Design review of a nanobody against a Salicaceae basic blue protein

Target, basic blue protein from Salicaceae: MKATIATIASVLLSLIFQQCYIARAKGPVTYVVGDDLGWTLEANPESWTRGKKFYAGDILEFKYDTEDANVVAVEKKDHDDCSVSDTSAFYGSGDDKIQLQFGANYFICSWPPNQCQMGMKMAINATARPPSLLVH

Starting nanobody, numbered sequentially along the chain: QVQLQESGGGLVQAGGSLRLSCAASGYTFSRLNFAWYRQAPGKEREFVAAISRGGSTYYADSVKGRFTISRDNAKNTVYLQMNSLKPEDTAVYYCAAQPVRPPGGPFYWGQGTQVTVSS

Backbone model:
Amino acid sequence: MKATIATIASVLLSLIFQQCYIARAKGPVTYVVGDDLGWTLEANPESWTRGKKFYAGDILEFKYDTEDANVVAVEKKDHDDCSVSDTSAFYGSGDDKIQLQFGANYFICSWPPNQCQMGMKMAINATARPPSLLVH
Amino acid sequence: QVQLQESGGGLVQAGGSLRLSCAASGYTFSRLNFAWYRQAPGKEREFVAAISRGGSTYYADSVKGRFTISRDNAKNTVYLQMNSLKPEDTAVYYCAAQPVRPPGGPFYWGQGTQVTVSS
């Protein structure tokens, strides 16, 4: 038995680093909100978020008919109240790509005015993406 | 700047009808979304009905089946036909317009028209 404990430990550490690297190999994920239904009441946006892991830097893509909806990034109070304020960021292209910020992210539909109260809103908590072990 | 002028309010008995009008100027009418809101004394302003630039309509649950919003792009006018009026419909009714550009921009408001429904 000529293999040293240091050599075996070095190999094991290298394998652990590779597994960590592989587990984080993909960069930011783009999610189409509501999948094939898009940004609609029928998609039930709050239900759509369940079971998904969101990281800061991930992209939400909102697809919709501009006749029927818009997207507004809002603060928590405005999300809860279905209102808008000076800090709200408005989108209306029909195919908006919005990057998630670390922590709580809130989105509503503010046009037509009754849609948000009917459930066209969502809250997403985006956590920090695990650091890369290959930062060098 | 969008300018809105409501008309057609007044006093009506319960079960009666009124038609509100909202004349719009100062912007391309076909590029405006419109809504009617109402505010009773001591209450917050609440959504009533909306119509998109392409004619899609939306209603608060409390008025569905009784109120109809429409638009006439040739006359630059939006209407709210209010049927089967109830005392709880008593409020100042406001026309609001939202330009489609920038997306989701601020509403422009009319000065309101009083609707009073007596029992």
């Amino acid at each position: 038995m000529k293999a040293t404990i240091a050599t075996i430990a070095s190999v094991l550490l290298s394998l652990i680093f590779q597994q960590c690297y592989i587990a984080r190999a993909k960069g930011p994920v783009t999610y189409v909100v509501g999948d094939d239904l898009g940004w609609t009441l029928e998609a039930n946006p709050e239900s759509w978020t369940r079971g998904k892991k969101f990281y800061a830097g991930d992209i939400l893509e909102f697809k919709y008919d501009t006749e029927d909806a818009n997207v507004v990034a809002v603060e928590k109070k405005d999300h809860d109240d279905c209102s808008v304020s000076d800090t709200s960021a408005f989108y209306g292209s029909g195919d908006d790509k919005i990057q998630l910020q670390f922590g709580a992210n809130y989105f509503i539909c503010s046009w037509p005015p009754n849609q948000c109260q009917m459930g066209m809103k969502m809250a997403i908590n985006a956590t920090a993406r695990p650091p890369s072990l290959l930062v060098h | 700047q969008v300018q809105l002028q409501e008309s057609g309010g007044g006093l009506v008995q319960a079960g009666g009808s009124l038609r509100l009008s909202c004349a719009a100027s100062g912007y391309t009418f076909s590029r405006l979304n419109f809504a009617w809101y109402r505010q009773a004394p001591g209450k917050e302003r609440e959504f009533v009905a909306a119509i998109s630039r392409g004619g899609s309509t939306y209603y608060a649950d409390s008025v569905k089946g009784r109120f109809t919003i429409s638009r006439d792009n040739a006359k630059n006018t939006v209407y709210l036909q209010m049927n089967s009026l109830k005392p709880e419909d008593t409020a100042v009714y406001y026309c609001a317009a939202q330009p489609v550009r920038p997306p989701g921009g601020p509403f422009y408001w009319g000065q309101g028209t009083q609707v009073t429904v007596s029992s």

All structures and binding effects described here were predicted by computation, and none was measured.

The first mutant carried Q98I in the binder's CDR3, where the glutamine only grazed target W111. The predicted effect was negative. The mutant could not be placed reliably on the target, perhaps because a branched isoleucine fitted poorly where a flexible polar side chain had been.

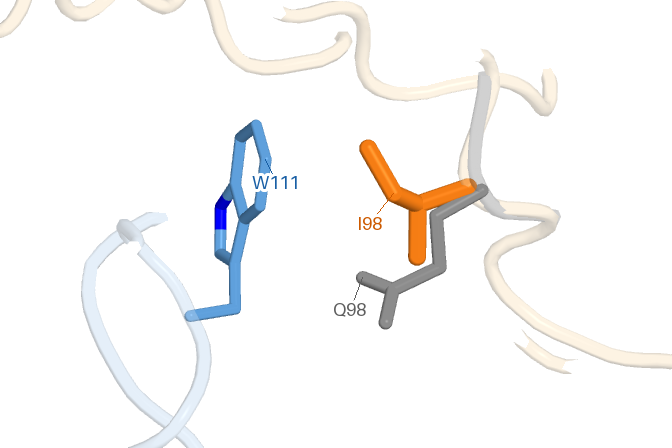
Q98I near target W111, overlaid on the parent pose, with the old side chain gray, the new one orange and the target blue. The close-ups each come from a single predicted structure, whose polar contacts are dashed; the discussion ignores those that don't recur across predictions.

In CDR2, R53P replaced an arginine that lightly brushed target T66 and E67. This mutant was a poorer predicted binder, and its bound position was uncertain. Since the arginine made so little contact, proline's restriction of the loop backbone seemed the likelier cause.

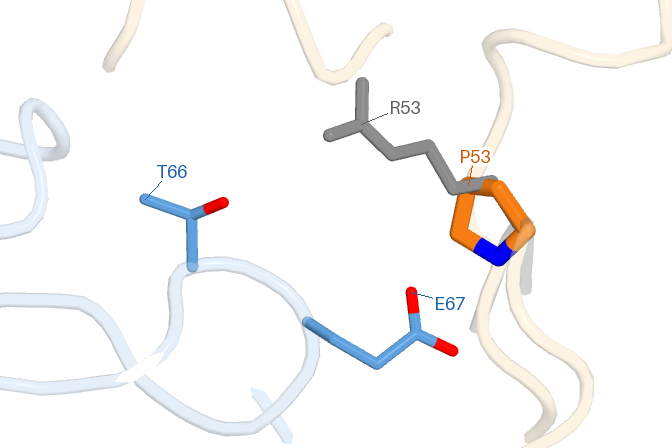
R53P overlaid on the parent pose, beside target T66 and E67.

G54A added a methyl group to a CDR2 glycine whose backbone hydrogen-bonded to target E67. The substitution was predicted to be harmful. No dependable complex emerged, but the turn may have needed a backbone shape that glycine adopts more easily than alanine.

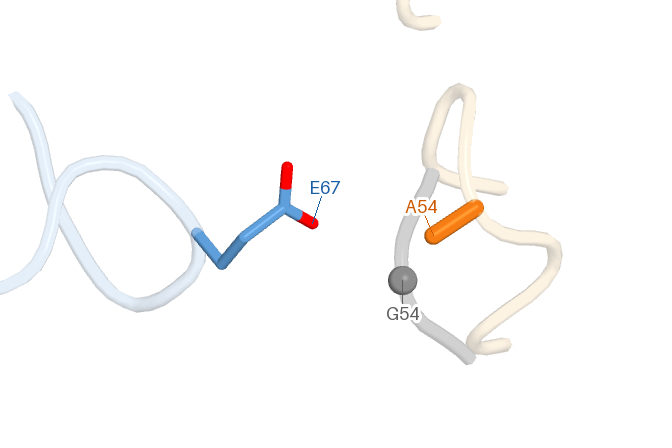
Binder substitution G54A beside target E67.

Y58L changed a CDR2 tyrosine that hydrogen-bonded to target D68 and rested against target P112. The result was a predicted loss, with no well-defined binding mode. Leucine was still hydrophobic, but probably could not replace the flat ring and its hydroxyl.

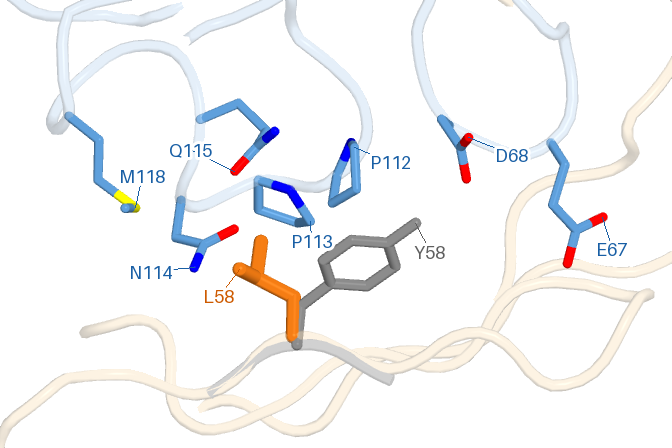
Y58L overlaid on the parent pose, with target residues including D68 and P112.

Y58N put a small amide in place of the same tyrosine, the partner of target D68 and P112. This mutant was expected to be a weaker binder, and its placement was unreliable. Asparagine can form hydrogen bonds, but was probably too short to span both target residues.

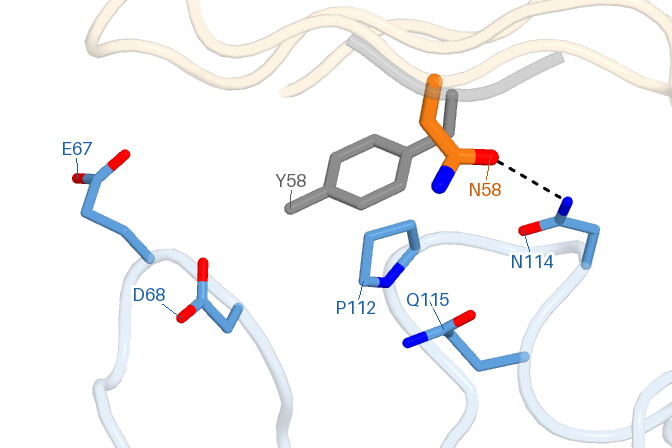
Y58N with target E67, D68, P112, N114 and Q115.

R31N removed a positive charge from CDR1, at a position with no lasting target contact. The predicted effect was positive, and the substitution entered the parent sequence. The asparagine made no lasting contact either, so the contacts did not explain the gain.

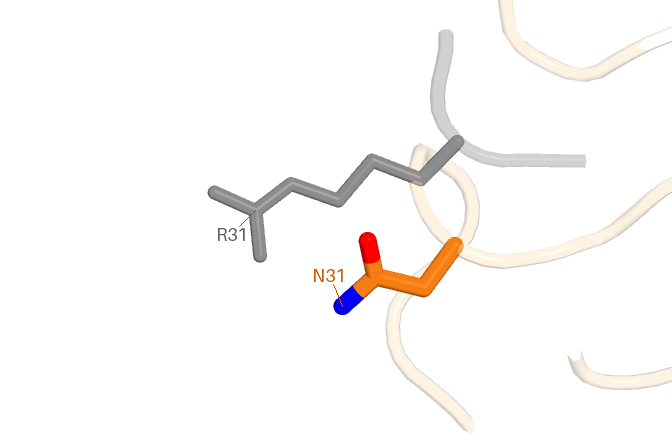
R31N in the binder, with no target residue close enough to be drawn.

In CDR3, F107L exchanged a phenylalanine that lay against target W111 and P113 for a smaller hydrophobic residue. The mutant was a better predicted binder and became the parent sequence. L107 had no persistent target contact, while binder S56 gained packing against target E67. Removing the ring may have let CDR2 settle closer.

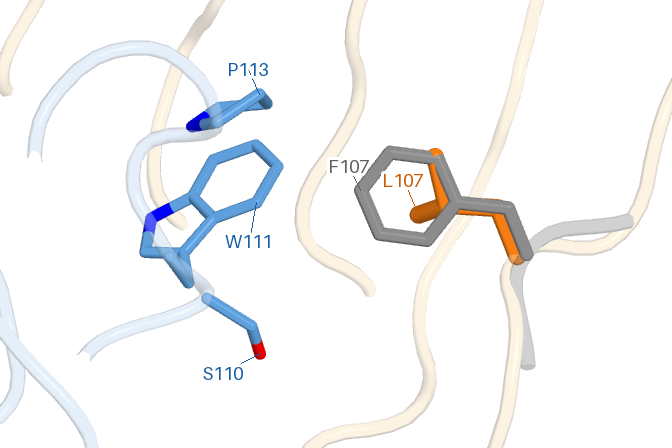
F107L near target S110, W111 and P113.

Y58K replaced the CDR2 tyrosine, which in this parent sequence hydrogen-bonded to the backbone of target E67 while keeping its contacts with target D68 and P112. The predicted loss was large, and no convincing complex formed. A positive charge near two acidic residues apparently could not stand in for a rigid ring with a polar tip, a combination that leucine and asparagine also lacked.

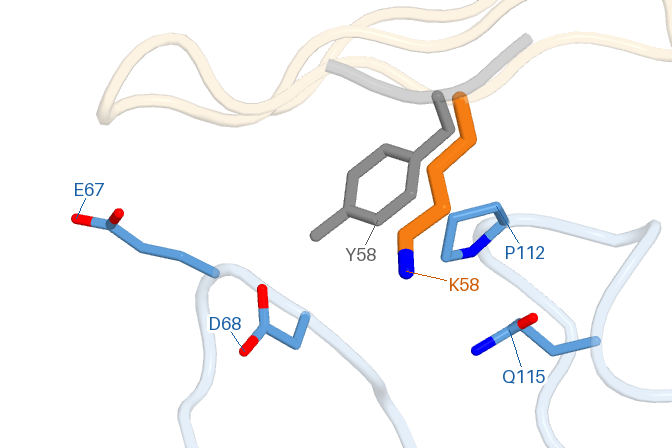
Y58K among target E67, D68, P112 and Q115.

S52G removed the side chain of a CDR2 serine that sat against target E67 and hydrogen-bonded to both the E67 backbone and target W111. The substitution was predicted to be very harmful. The bound arrangement became uncertain, plausibly because the small hydroxyl had helped tie the loop to these two target residues.

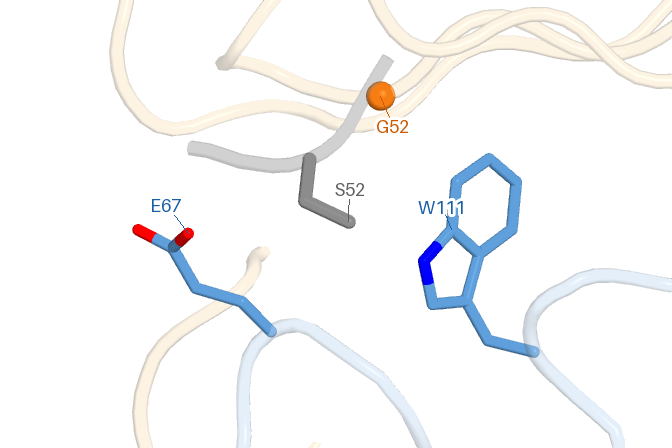
S52G beside target E67 and W111.

A35V enlarged a CDR1 alanine that was in contact with target W111. The mutant was expected to be a much weaker binder. It had no reliable position on the target, and the two extra methyl groups may have crowded the space occupied by the tryptophan.

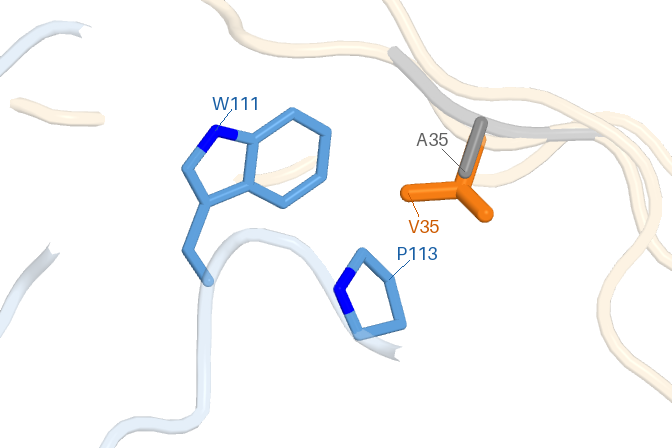
A35V overlaid on the parent pose, near target W111 and P113.

G104Y placed an aromatic side chain on a CDR3 glycine that had only skimmed target F90. The predicted gain was large, and the substitution joined R31N and F107L in the parent sequence. Y104 lay against target F90, Y91 and G92, although binder P103 lost its contact with Y91. The broad ring probably covered a stretch of strand and adjoining loop that glycine had left exposed.

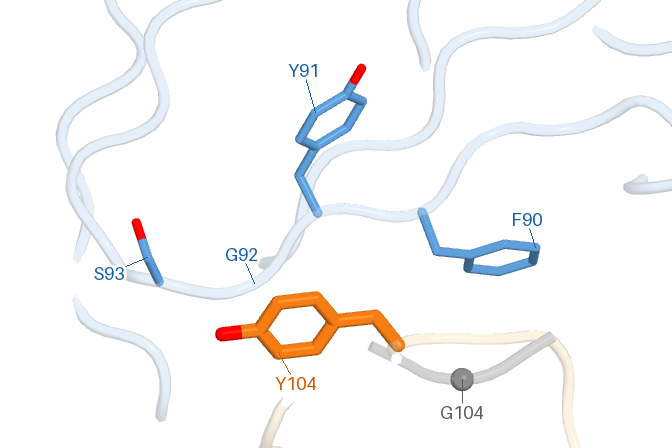
G104Y with target F90, Y91, G92 and S93.

Nearby in CDR3, P106Y replaced a proline that leaned on target F90. The predicted effect was negative. Y106 contacted target S85 and D86 and hydrogen-bonded to their backbones, but no longer packed against F90, and binder Y104 lost its contact with target Y91. The new bonds apparently did not compensate, perhaps because proline had held the loop in a shape that suited Y104.

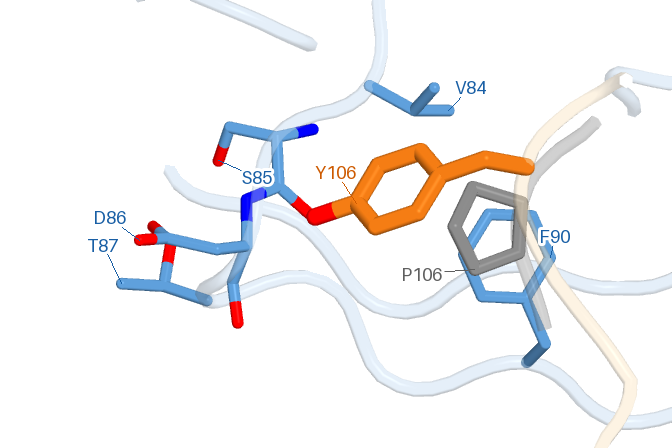
P106Y with target V84, S85, D86, T87 and F90.

N33E introduced a negative charge at a CDR1 asparagine that rested against target W111. This was a far poorer predicted binder, without a trustworthy bound structure. The longer side chain may have fitted badly beside the tryptophan, and nearby target E67 may have repelled it.

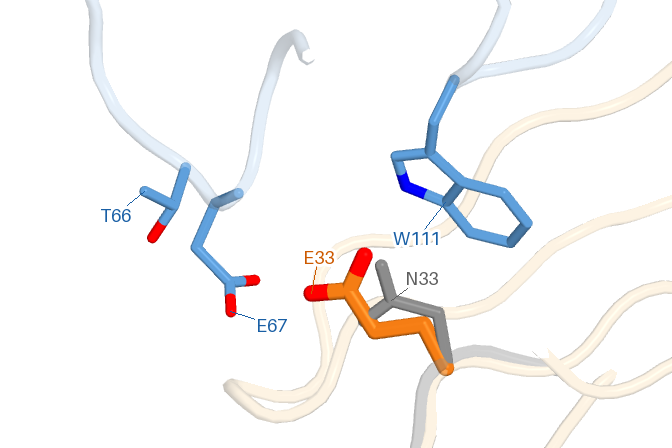
N33E overlaid on the parent pose, near target T66, E67 and W111.

Y104R exchanged the CDR3 tyrosine covering target F90, Y91 and G92 for an arginine. A large predicted loss followed. R104 kept only the contact with G92, which suggested that this patch rewarded a broad aromatic face and that length alone was not enough.

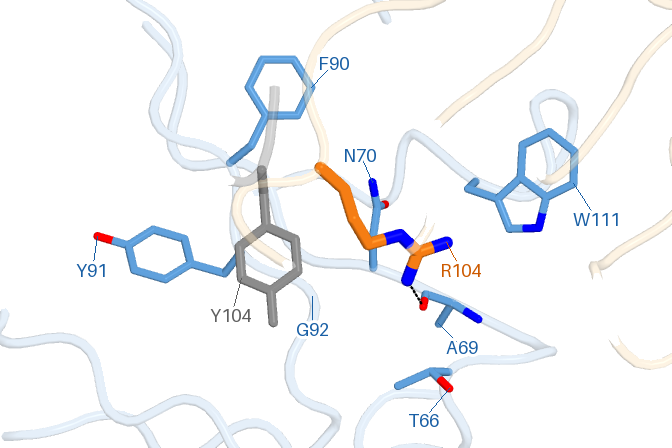
Y104R with target residues including F90, Y91, G92 and W111.

G105R changed the neighboring CDR3 glycine, which made only glancing contact with target F90. The substitution was predicted to be harmful. R105 merely brushed target D86, S88 and F90. Elsewhere, binder A35 lost its packing with target W111, and binder S52 gained a hydrogen bond to target E67 but lost those to the E67 backbone and W111. The arginine may have shifted the whole binder while adding little of its own.

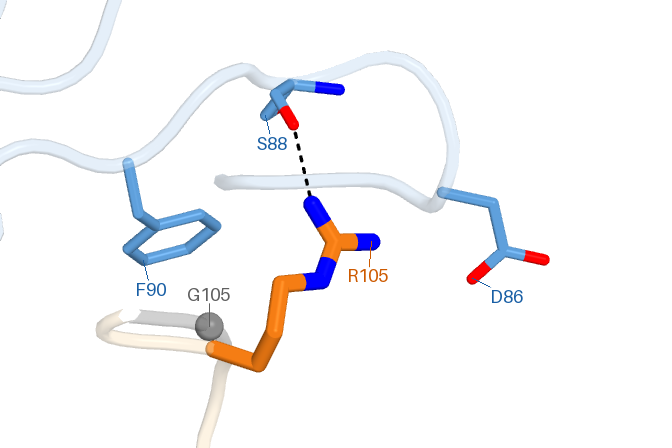
G105R near target D86, S88 and F90.

S52N put a larger polar residue at the CDR2 serine that bridged the backbone of target E67 and target W111. The predicted effect was strongly negative, and the binding mode was unresolved. Together with S52G, this suggested that the site needed a hydrogen-bonding group but had little room for one larger than serine's.

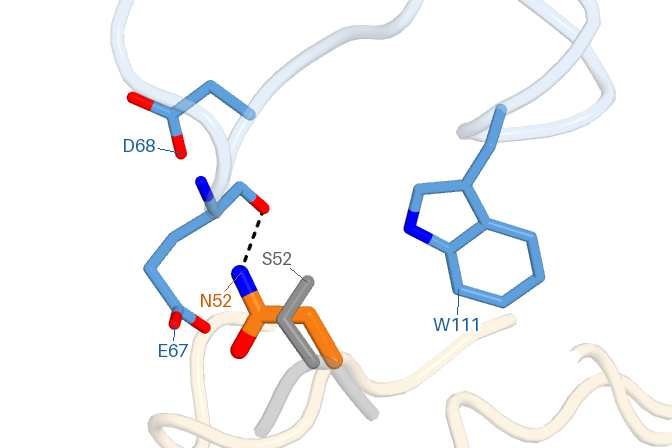
S52N beside target E67, D68 and W111.

N33I made the CDR1 asparagine lying against target W111 hydrophobic. The mutant was expected to be a much weaker binder and could not be positioned with confidence. Since charged and nonpolar replacements both fared badly, the site probably depended on asparagine's compact shape and neutral amide.

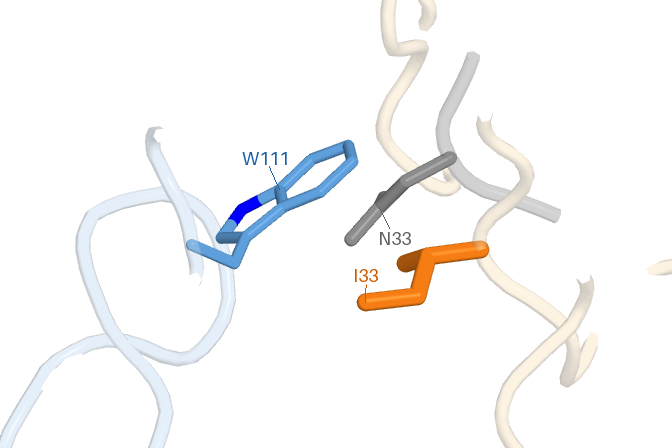
N33I overlaid on the parent pose, beside target W111.

The best design carried R31N, G104Y and F107L. It was a far better predicted binder than the starting nanobody, and its interface was modelled with confidence.

Its sequence was: QVQLQESGGGLVQAGGSLRLSCAASGYTFSNLNFAWYRQAPGKEREFVAAISRGGSTYYADSVKGRFTISRDNAKNTVYLQMNSLKPEDTAVYYCAAQPVRPPYGPLYWGQGTQVTVSS

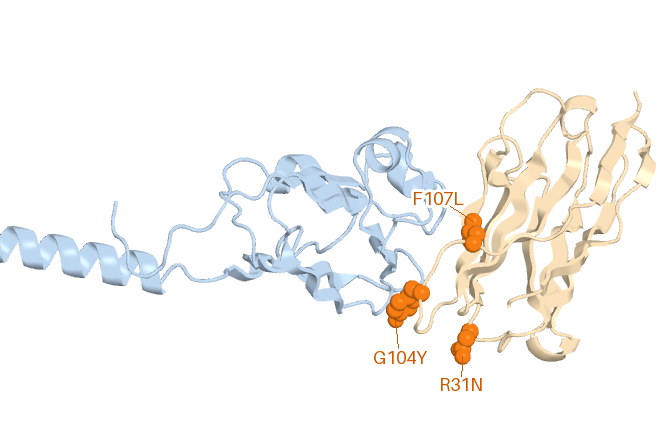
The whole final complex, with the target pale blue, the binder pale orange and the side chains changed by R31N, G104Y and F107L as orange spheres.

The predictions favored a binder that engaged three neighboring parts of the target. The first was the loop from target W111 to N114. Binder N33, A35, A50 and Q98 surrounded W111, while framework residues Y37 and F47 met target P113, with F47 also reaching target N114. The preferred side chains were a compact neutral amide at 33, alanine at 35 and glutamine at 98. Branched hydrophobic replacements brought predicted losses at all three, despite the aromatic partner. Binder A50, Y37 and F47 were never varied.

The second part was target E67 and D68, which CDR2 held through hydrogen bonds from uncharged groups on S52, G54, S56 and Y58. The predictions favored a small hydroxyl at 52, glycine at 54 and a tyrosine at 58 that could also lie against target P112. The third was target F90 to G92, best served by an aromatic ring at binder position 104, the source of the only large predicted gain, with glycine at 105 and proline at 106. Asparagine at binder position 31 and leucine at 107 were also preferred, though neither kept a steady hold on the target.

The predictions argued against proline at binder position 53, against changing the size of the small residues at 35, 52 and 54, and against the charges tried at 33, 58, 104 and 105, even where an opposite charge lay nearby. They favored keeping the close fit around target W111 and E67 intact while covering the target's F90 patch with an aromatic side chain from CDR3.